Residue replacements in a nanobody against an ArsR family regulator

The target was an ArsR family transcriptional regulator from Natronomonas: MPDETELTEGDAGEPRWDEGALDAVSSPDALFRALANRTRRRVLGYLLEREDATFEELIDILTGWVASEGVVVGPDERRQLEIRLYHHHLPLLADSGLVAYDREEMEIRLETVPDAVADLIRFSTRIEQPPESE

The starting nanobody, numbered sequentially rather than by an antibody scheme, was: QVQLVESGGGSVQAGGSLRLSCAASGSDQTRFDSGWYRQAPGKQRELVAAIFKLATRGYADFVKGRFTISRDNAKNTVYLQMNSLKPEDTAVYYCKANGYYKFYGDTEAKYWGQGTQVTVSS

Computed backbone of the complex, before any changes:
Amino acid sequence: MPDETELTEGDAGEPRWDEGALDAVSSPDALFRALANRTRRRVLGYLLEREDATFEELIDILTGWVASEGVVVGPDERRQLEIRLYHHHLPLLADSGLVAYDREEMEIRLETVPDAVADLIRFSTRIEQPPESE
Amino acid sequence: QVQLVESGGGSVQAGGSLRLSCAASGSDQTRFDSGWYRQAPGKQRELVAAIFKLATRGYADFVKGRFTISRDNAKNTVYLQMNSLKPEDTAVYYCKANGYYKFYGDTEAKYWGQGTQVTVSS
Repeated sequence: MPDETELTEGDAGEPRWDEGALDAVSSPDALFRALANRTRRRVLGYLLEREDATFEELIDILTGWVASEGVVVGPDERRQLEIRLYHHHLPLLADSGLVAYDREEMEIRLETVPDAVADLIRFSTRIEQPPESE
Repeated sequence: QVQLVESGGGSVQAGGSLRLSCAASGSDQTRFDSGWYRQAPGKQRELVAAIFKLATRGYADFVKGRFTISRDNAKNTVYLQMNSLKPEDTAVYYCKANGYYKFYGDTEAKYWGQGTQVTVSS
């Protein structure tokens, strides 16, 4: 009867990781949904290192990542990234409890998250790193 | 209303250089995402280079370091410096600017210049 009895004993509030690991997020499914997209993983990874960013900073970072994959990004392509970030990704990340932002200032912050969640974000972005030879 | 006026086109021998200018009137281009496009006869218009609001730049693969996009805020002008020109660079070059002042309620404004011809002879 090793560690699993202490960590998963029918009580969903007693995981192996800190019990507060999911306090900031809506649910485990929401956390994994948030991470199941490369744009959201890059946004979360950037915010984990910087704590906050403006909308324009995030768009610049995303533009660079798309360009590094061989896609030429002009004004129209950048606008499409803006639309998806503003209307889809940021609302999803906020609903997941991972980010907060002021709609007027469009300054995005990573919510305070338990170490276990931060580690998961870091790991997810490390898996996604492109080859060195770009 | 913003008007974009290109200049600097012309004819040049292969290996030569040209500097295209895109001057804007009616608004400050530093707040726009801008790009140079080109269209050769019978081909689709294609992006050559872009410069964004925070001065990040992008280039099409065929540029291969030969062209440089830049912006002079004092003159409200975007430039394309074209070096080591090749006959396949022959095209009409167009300046484009997309203006957004507020993301969440913006009406997307797209402005094109009239185009300037670049002809590179062998």

Every structure here was predicted, and every judgment of binding was computed from those structures rather than measured.

The D33T+S34M+L54S substitution was predicted to reduce affinity for the target sharply. In the starting nanobody, D33 of CDR1 lay against target P75 and formed a salt bridge with target R78, while S34 only grazed that proline. L54 of CDR2 rested on target E56 and D60. The variant could not be placed reliably on the target. Losing the aspartate's charge was a plausible cause, but the replacements could not be separated, and the starting design remained the incumbent.

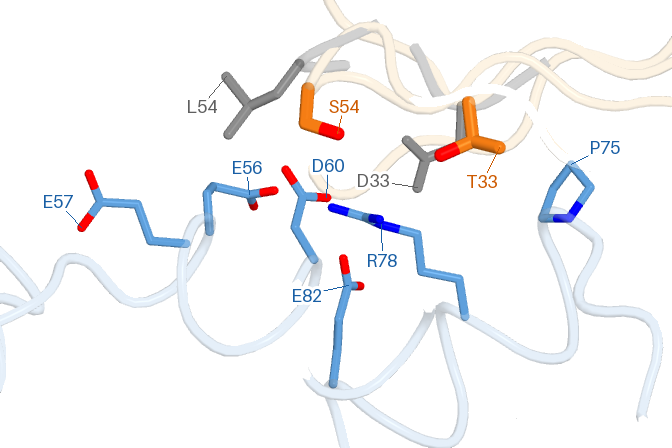
D33T and L54S overlaid on the earlier pose near target E56, D60, P75 and R78, with old side chains gray, new ones orange and target residues blue. Each close-up shows one of several predicted models, with close polar atoms joined by dashes; the text goes by what most predictions agree on, which may be fewer bonds.

The F103S variant's predicted affinity rose above the incumbent's. F103 in CDR3 had leaned on target F55 and Y86, whereas the serine made no lasting contact. However, neighbouring Y104, previously packed only against target M106, now also reached target F55, E82 and Y86 and hydrogen-bonded to target E56 and R79. Removing the phenyl ring may have let the loop settle more favourably. F103S was carried forward.

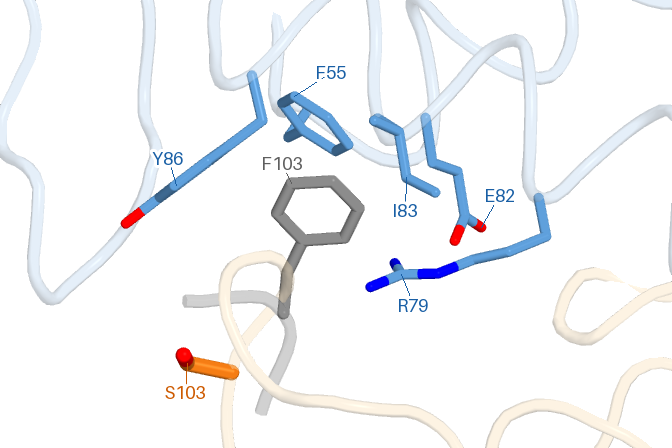
F103S beside target F55, R79, E82, I83 and Y86.

Next came G105P, with which computed affinity was neither appreciably raised nor lowered. G105 in CDR3 had only brushed target R79, Y86 and H87. Proline packed against target Y86 and made a backbone hydrogen bond to target R79, but nanobody Y104 lost those same interactions, and nanobody D106 also lost its backbone bond to the arginine. The loop seemed to have traded contacts without a net gain, and the incumbent stayed.

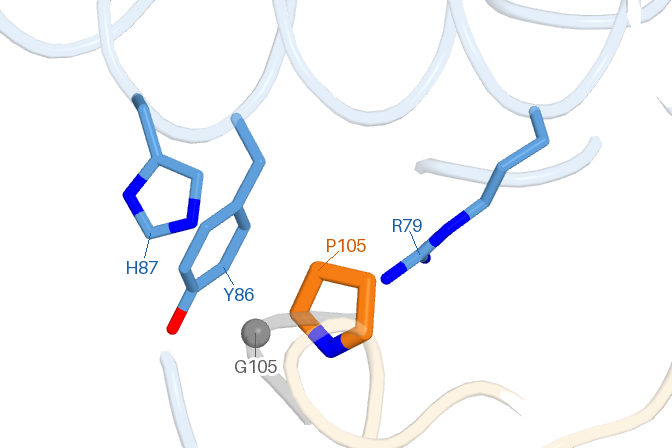
G105P beside target R79, Y86 and H87.

When D33S+F52G+E108G was made, binding was expected to be far poorer. Nanobody D33 and E108 had formed salt bridges with target R78 and R79, respectively, and F52 of CDR2 had covered target T63, V73, G74 and R78. No dependable binding mode emerged. Stripping away both the acids and the aromatic ring probably cost too much, though the share of each was unknown.

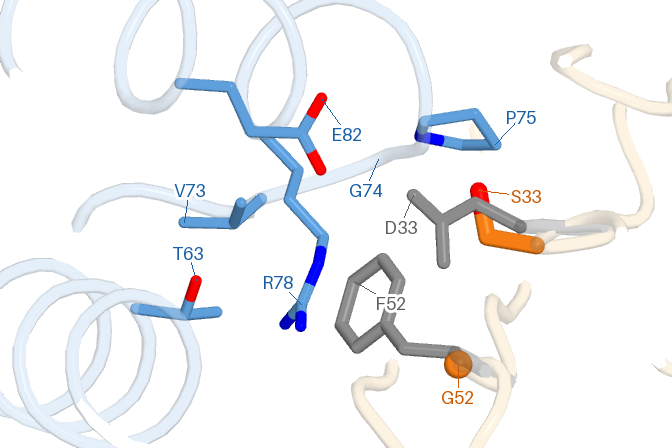
D33S and F52G overlaid on the earlier pose, with target T63, V73, G74, P75, R78 and E82.

The S34G substitution greatly reduced modelled affinity. Nanobody S34 made only glancing contact with target P75, yet with glycine there the complex was no longer well defined. The contacts did not explain this. Glycine may have loosened the backbone next to nanobody D33, but that was conjecture.

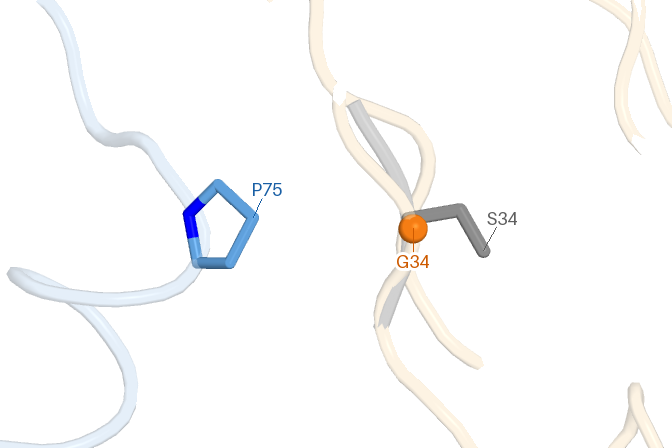
S34G beside target P75.

The L54G+G105V+D106S variant's predicted affinity sank far below the incumbent's. Nanobody L54 had packed against target E56 and D60, G105 had made little contact, and the backbone of D106 had hydrogen-bonded to target R79. With no trustworthy model of the new complex, lost packing in CDR2 could not be distinguished from a change in the shape of CDR3.

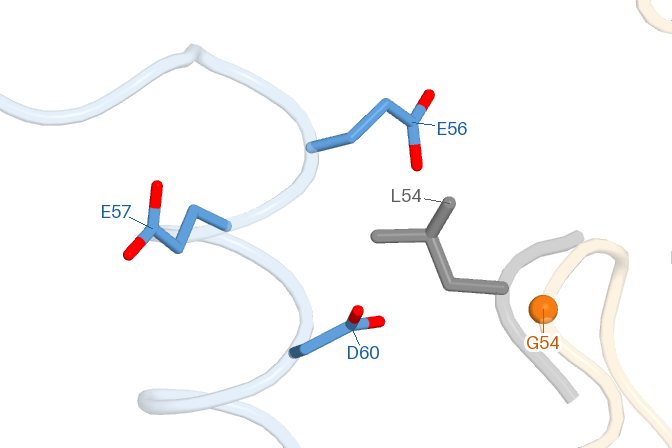
L54G beside target E56, E57 and D60.

Then came F52N, which lowered computed affinity steeply relative to the incumbent. This isolated the nanobody ring that lay across target T63, V73, G74 and R78, and without it no convincing arrangement was found. Asparagine is smaller and more polar, and was presumably a poor cover for a patch offering methyl groups, backbone and the long stem of an arginine.

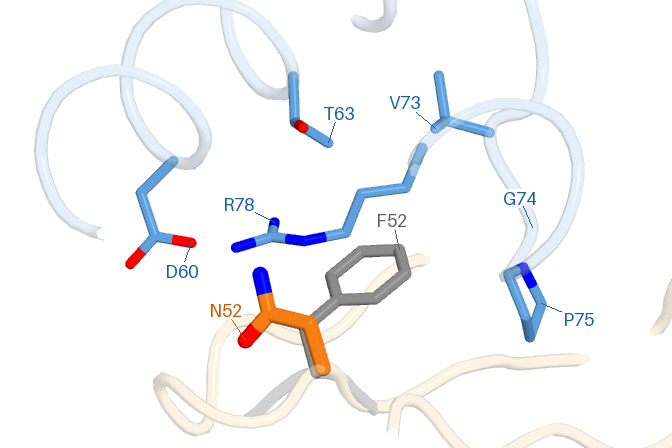
F52N overlaid on the earlier pose, with target T63, V73, G74 and R78.

With F52L, binding was likely to be much poorer, according to the prediction. Leucine kept the hydrophobic character of nanobody position 52, yet this variant also lacked a reliable placement. Taken with the asparagine result, that suggested the patch around target V73 and G74 needed the breadth and flatness of an aromatic ring, which a branched aliphatic chain cannot supply.

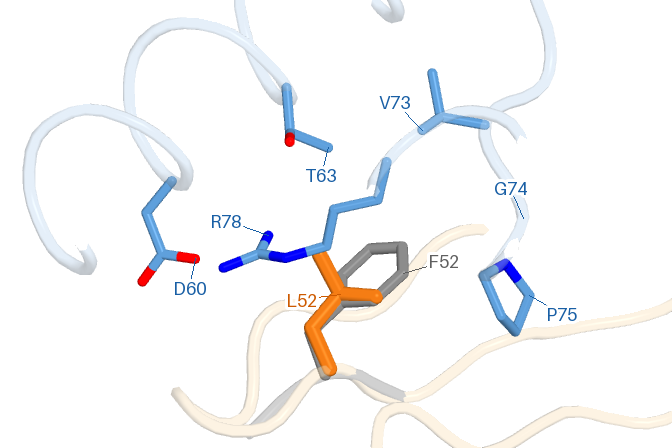
F52L overlaid on the earlier pose, with target T63, V73, G74 and R78.

The G35R+F52S+K53I substitution was predicted to weaken affinity severely. Besides removing the ring at nanobody position 52, it took away K53, which had lain against target E56 and formed a salt bridge with target E82. It also put a bulky arginine where nanobody G35 had just reached target P75. The resulting complex was too uncertain to interpret. Loss of the ring might have sufficed, so little could be concluded about the other replacements.

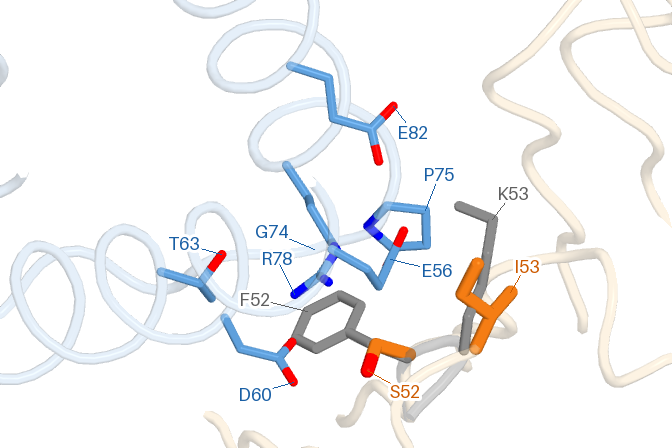
F52S and K53I overlaid on the earlier pose, with target E56, T63, G74, R78 and E82.

The D33T variant's computed affinity fell far below the incumbent's. Nanobody D33 sat close to the like charges of target E56 and E82, so a neutral residue might have offered some relief. But it also packed against target P75 and R78 and paired with the arginine's charge, and the threonine variant found no well-supported position on the target. The salt bridge apparently outweighed the repulsion, although threonine's branching might also have fitted badly. This replacement alone could have accounted for the first variant's result.

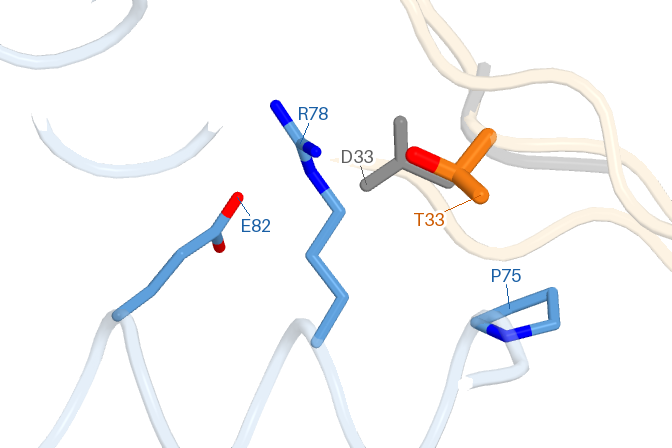
D33T overlaid on the earlier pose, with target P75, R78 and E82.

In the case of Y104L, modelled affinity was greatly lowered. In the incumbent, nanobody Y104 lay against target F55, E82, Y86 and M106, hydrogen-bonded to target E56, and reached target R79 through its backbone. The leucine variant gave no credible complex. In this version of the loop, a shorter side chain without a hydroxyl probably could not serve that whole surface.

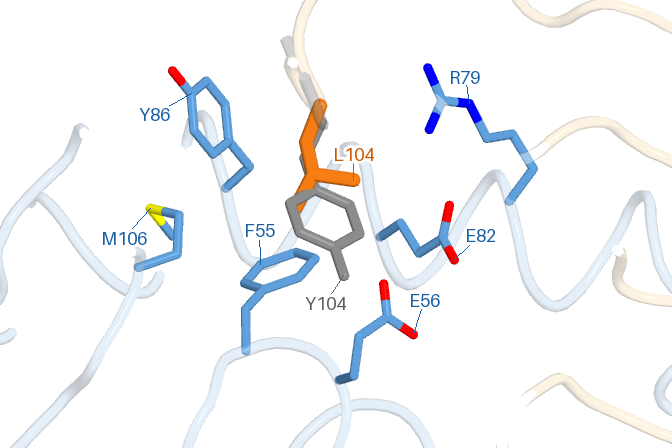
Y104L among target F55, E56, R79, E82, Y86 and M106.

When D33S+G35N+Y104F was made, binding was expected to be much poorer. Phenylalanine kept the ring of nanobody Y104 but lacked the hydroxyl for bonding to target E56, serine removed the charge facing target R78, and asparagine added bulk near target P75. The nanobody's placement was again unresolved. Since replacing D33 had already been costly by itself, this was no clean test of the tyrosine hydroxyl.

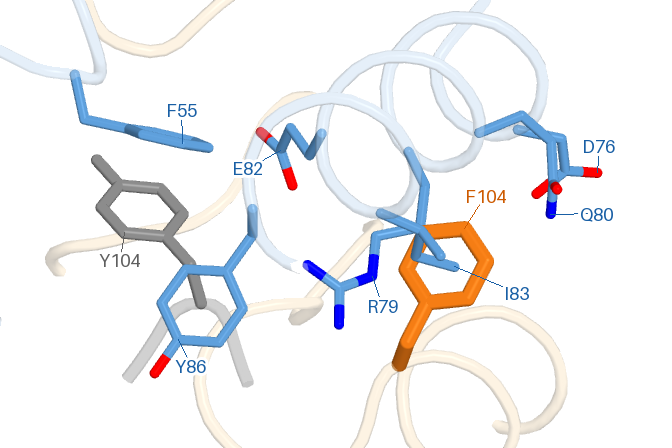
Y104F overlaid on the earlier pose, with target F55, R79, E82, I83 and Y86.

The S34M+L54S+Y104S substitution reduced predicted affinity, though less drastically. Here the complex could still be read. Nanobody M34 grazed target P75 as the serine had, S54 exchanged the leucine's packing for a hydrogen bond to target D60, and S104 held no persistent contact. Elsewhere, nanobody G99 and Y101 picked up target R79 and nanobody Y100 packed against target E56, while nanobody K53 lost its packing on that glutamate and T56 its hydrogen bond to target D60. The new CDR3 contacts may have partly made up for the missing tyrosine. The incumbent still carried F103S alone.

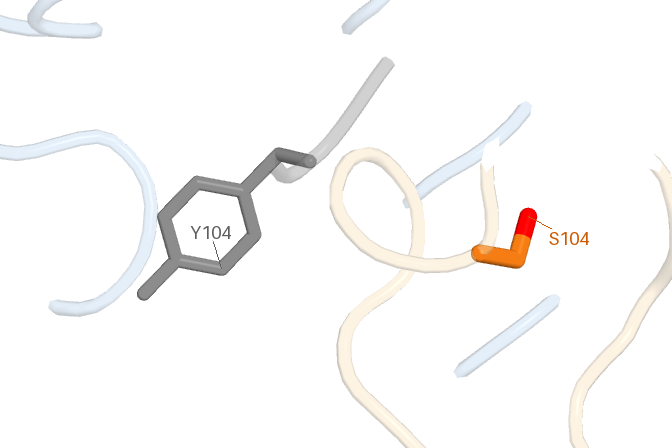
Y104S, with the old binder overlaid on the new pose.

The F52Y+Y104T+G105I variant's predicted affinity rose above the incumbent's. Nanobody Y52 kept the aromatic packing on target T63, V73 and R78 and added a hydrogen bond to the backbone of target V73. In CDR3, T104 made no stable contact, but I105 took over the packing on target F55 and Y86 and bonded through its backbone to target R79. The pose shifted, nanobody D106 exchanged its backbone bond to target R79 for a hydrogen bond to target H87, and nanobody D33 was no longer close to target E56. The isoleucine probably made Y104 dispensable by covering the same aromatic patch, although no single replacement could be credited with the gain. All were carried forward.

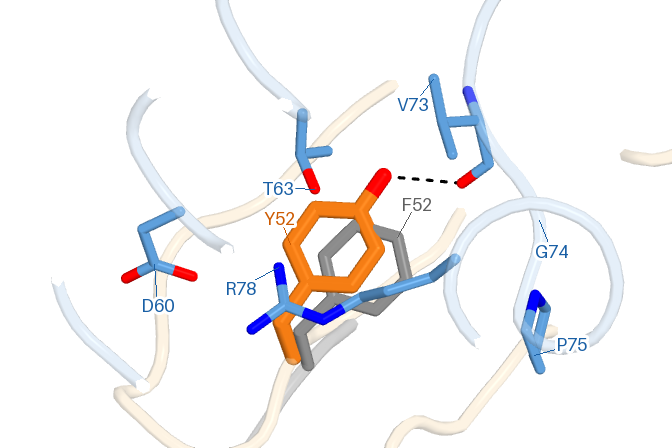
F52Y beside target D60, T63, V73, G74, P75 and R78.

With Y100R, computed affinity stayed about level with the new incumbent's. Y100 in CDR3 had hydrogen-bonded to target E56 and packed against target E82. Arginine formed a salt bridge with that E82 instead, but brought its positive charge close to target R79. On a surface of such mixed charge, the gains and losses seemed to cancel, and the tyrosine was retained.

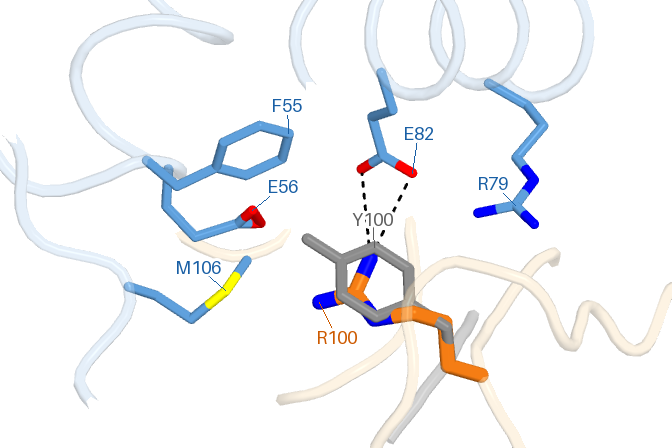
Y100R among target F55, E56, R79, E82 and M106.

The best design overall carried F52Y+F103S+Y104T+G105I, had a confidently modelled interface, and was predicted to bind far better than the starting nanobody: QVQLVESGGGSVQAGGSLRLSCAASGSDQTRFDSGWYRQAPGKQRELVAAIYKLATRGYADFVKGRFTISRDNAKNTVYLQMNSLKPEDTAVYYCKANGYYKSTIDTEAKYWGQGTQVTVSS

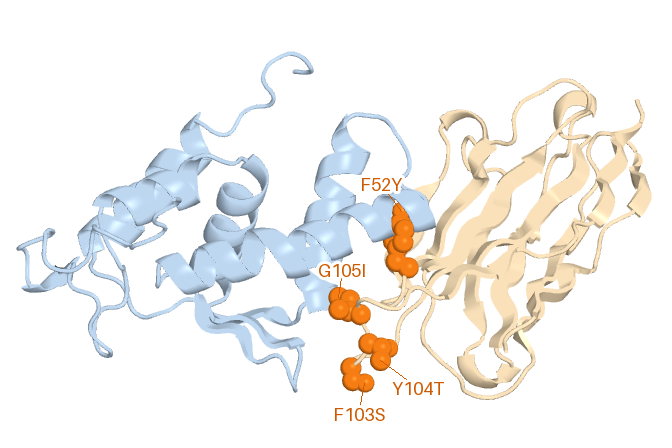
The whole final complex, with the target pale blue, the binder pale orange and side chains that differ from the start as orange spheres.

For this target, the predictions most clearly favoured an aromatic ring at nanobody position 52, lying over target T63, V73 and R78, and an aspartate at position 33, paired with the same arginine. They also favoured a CDR3 that brought a substantial hydrophobic side chain onto target F55 and Y86 while offering backbone to target R79. Either Y104 or, in the remodelled loop, I105 could fill that role, and serine was preferred to phenylalanine at position 103.

Around these positions, the best model kept nanobody framework residues Y37 and L47 against the target's V72 to P75 stretch, and nanobody L54 against target E56, E57 and D60. Nanobody K53 paired with target E82, K96 and K110 with target D76, K102 with target E105, and E108 with target R79, although none of these residues was tested singly. The predictions argued against small or aliphatic residues at nanobody position 52, loss of the acid at 33, glycine at 34, and removal of Y104 without another side chain to cover its patch. They offered no reward for a new contact that merely displaced a neighbour's, or for a salt bridge that came with a like charge next door.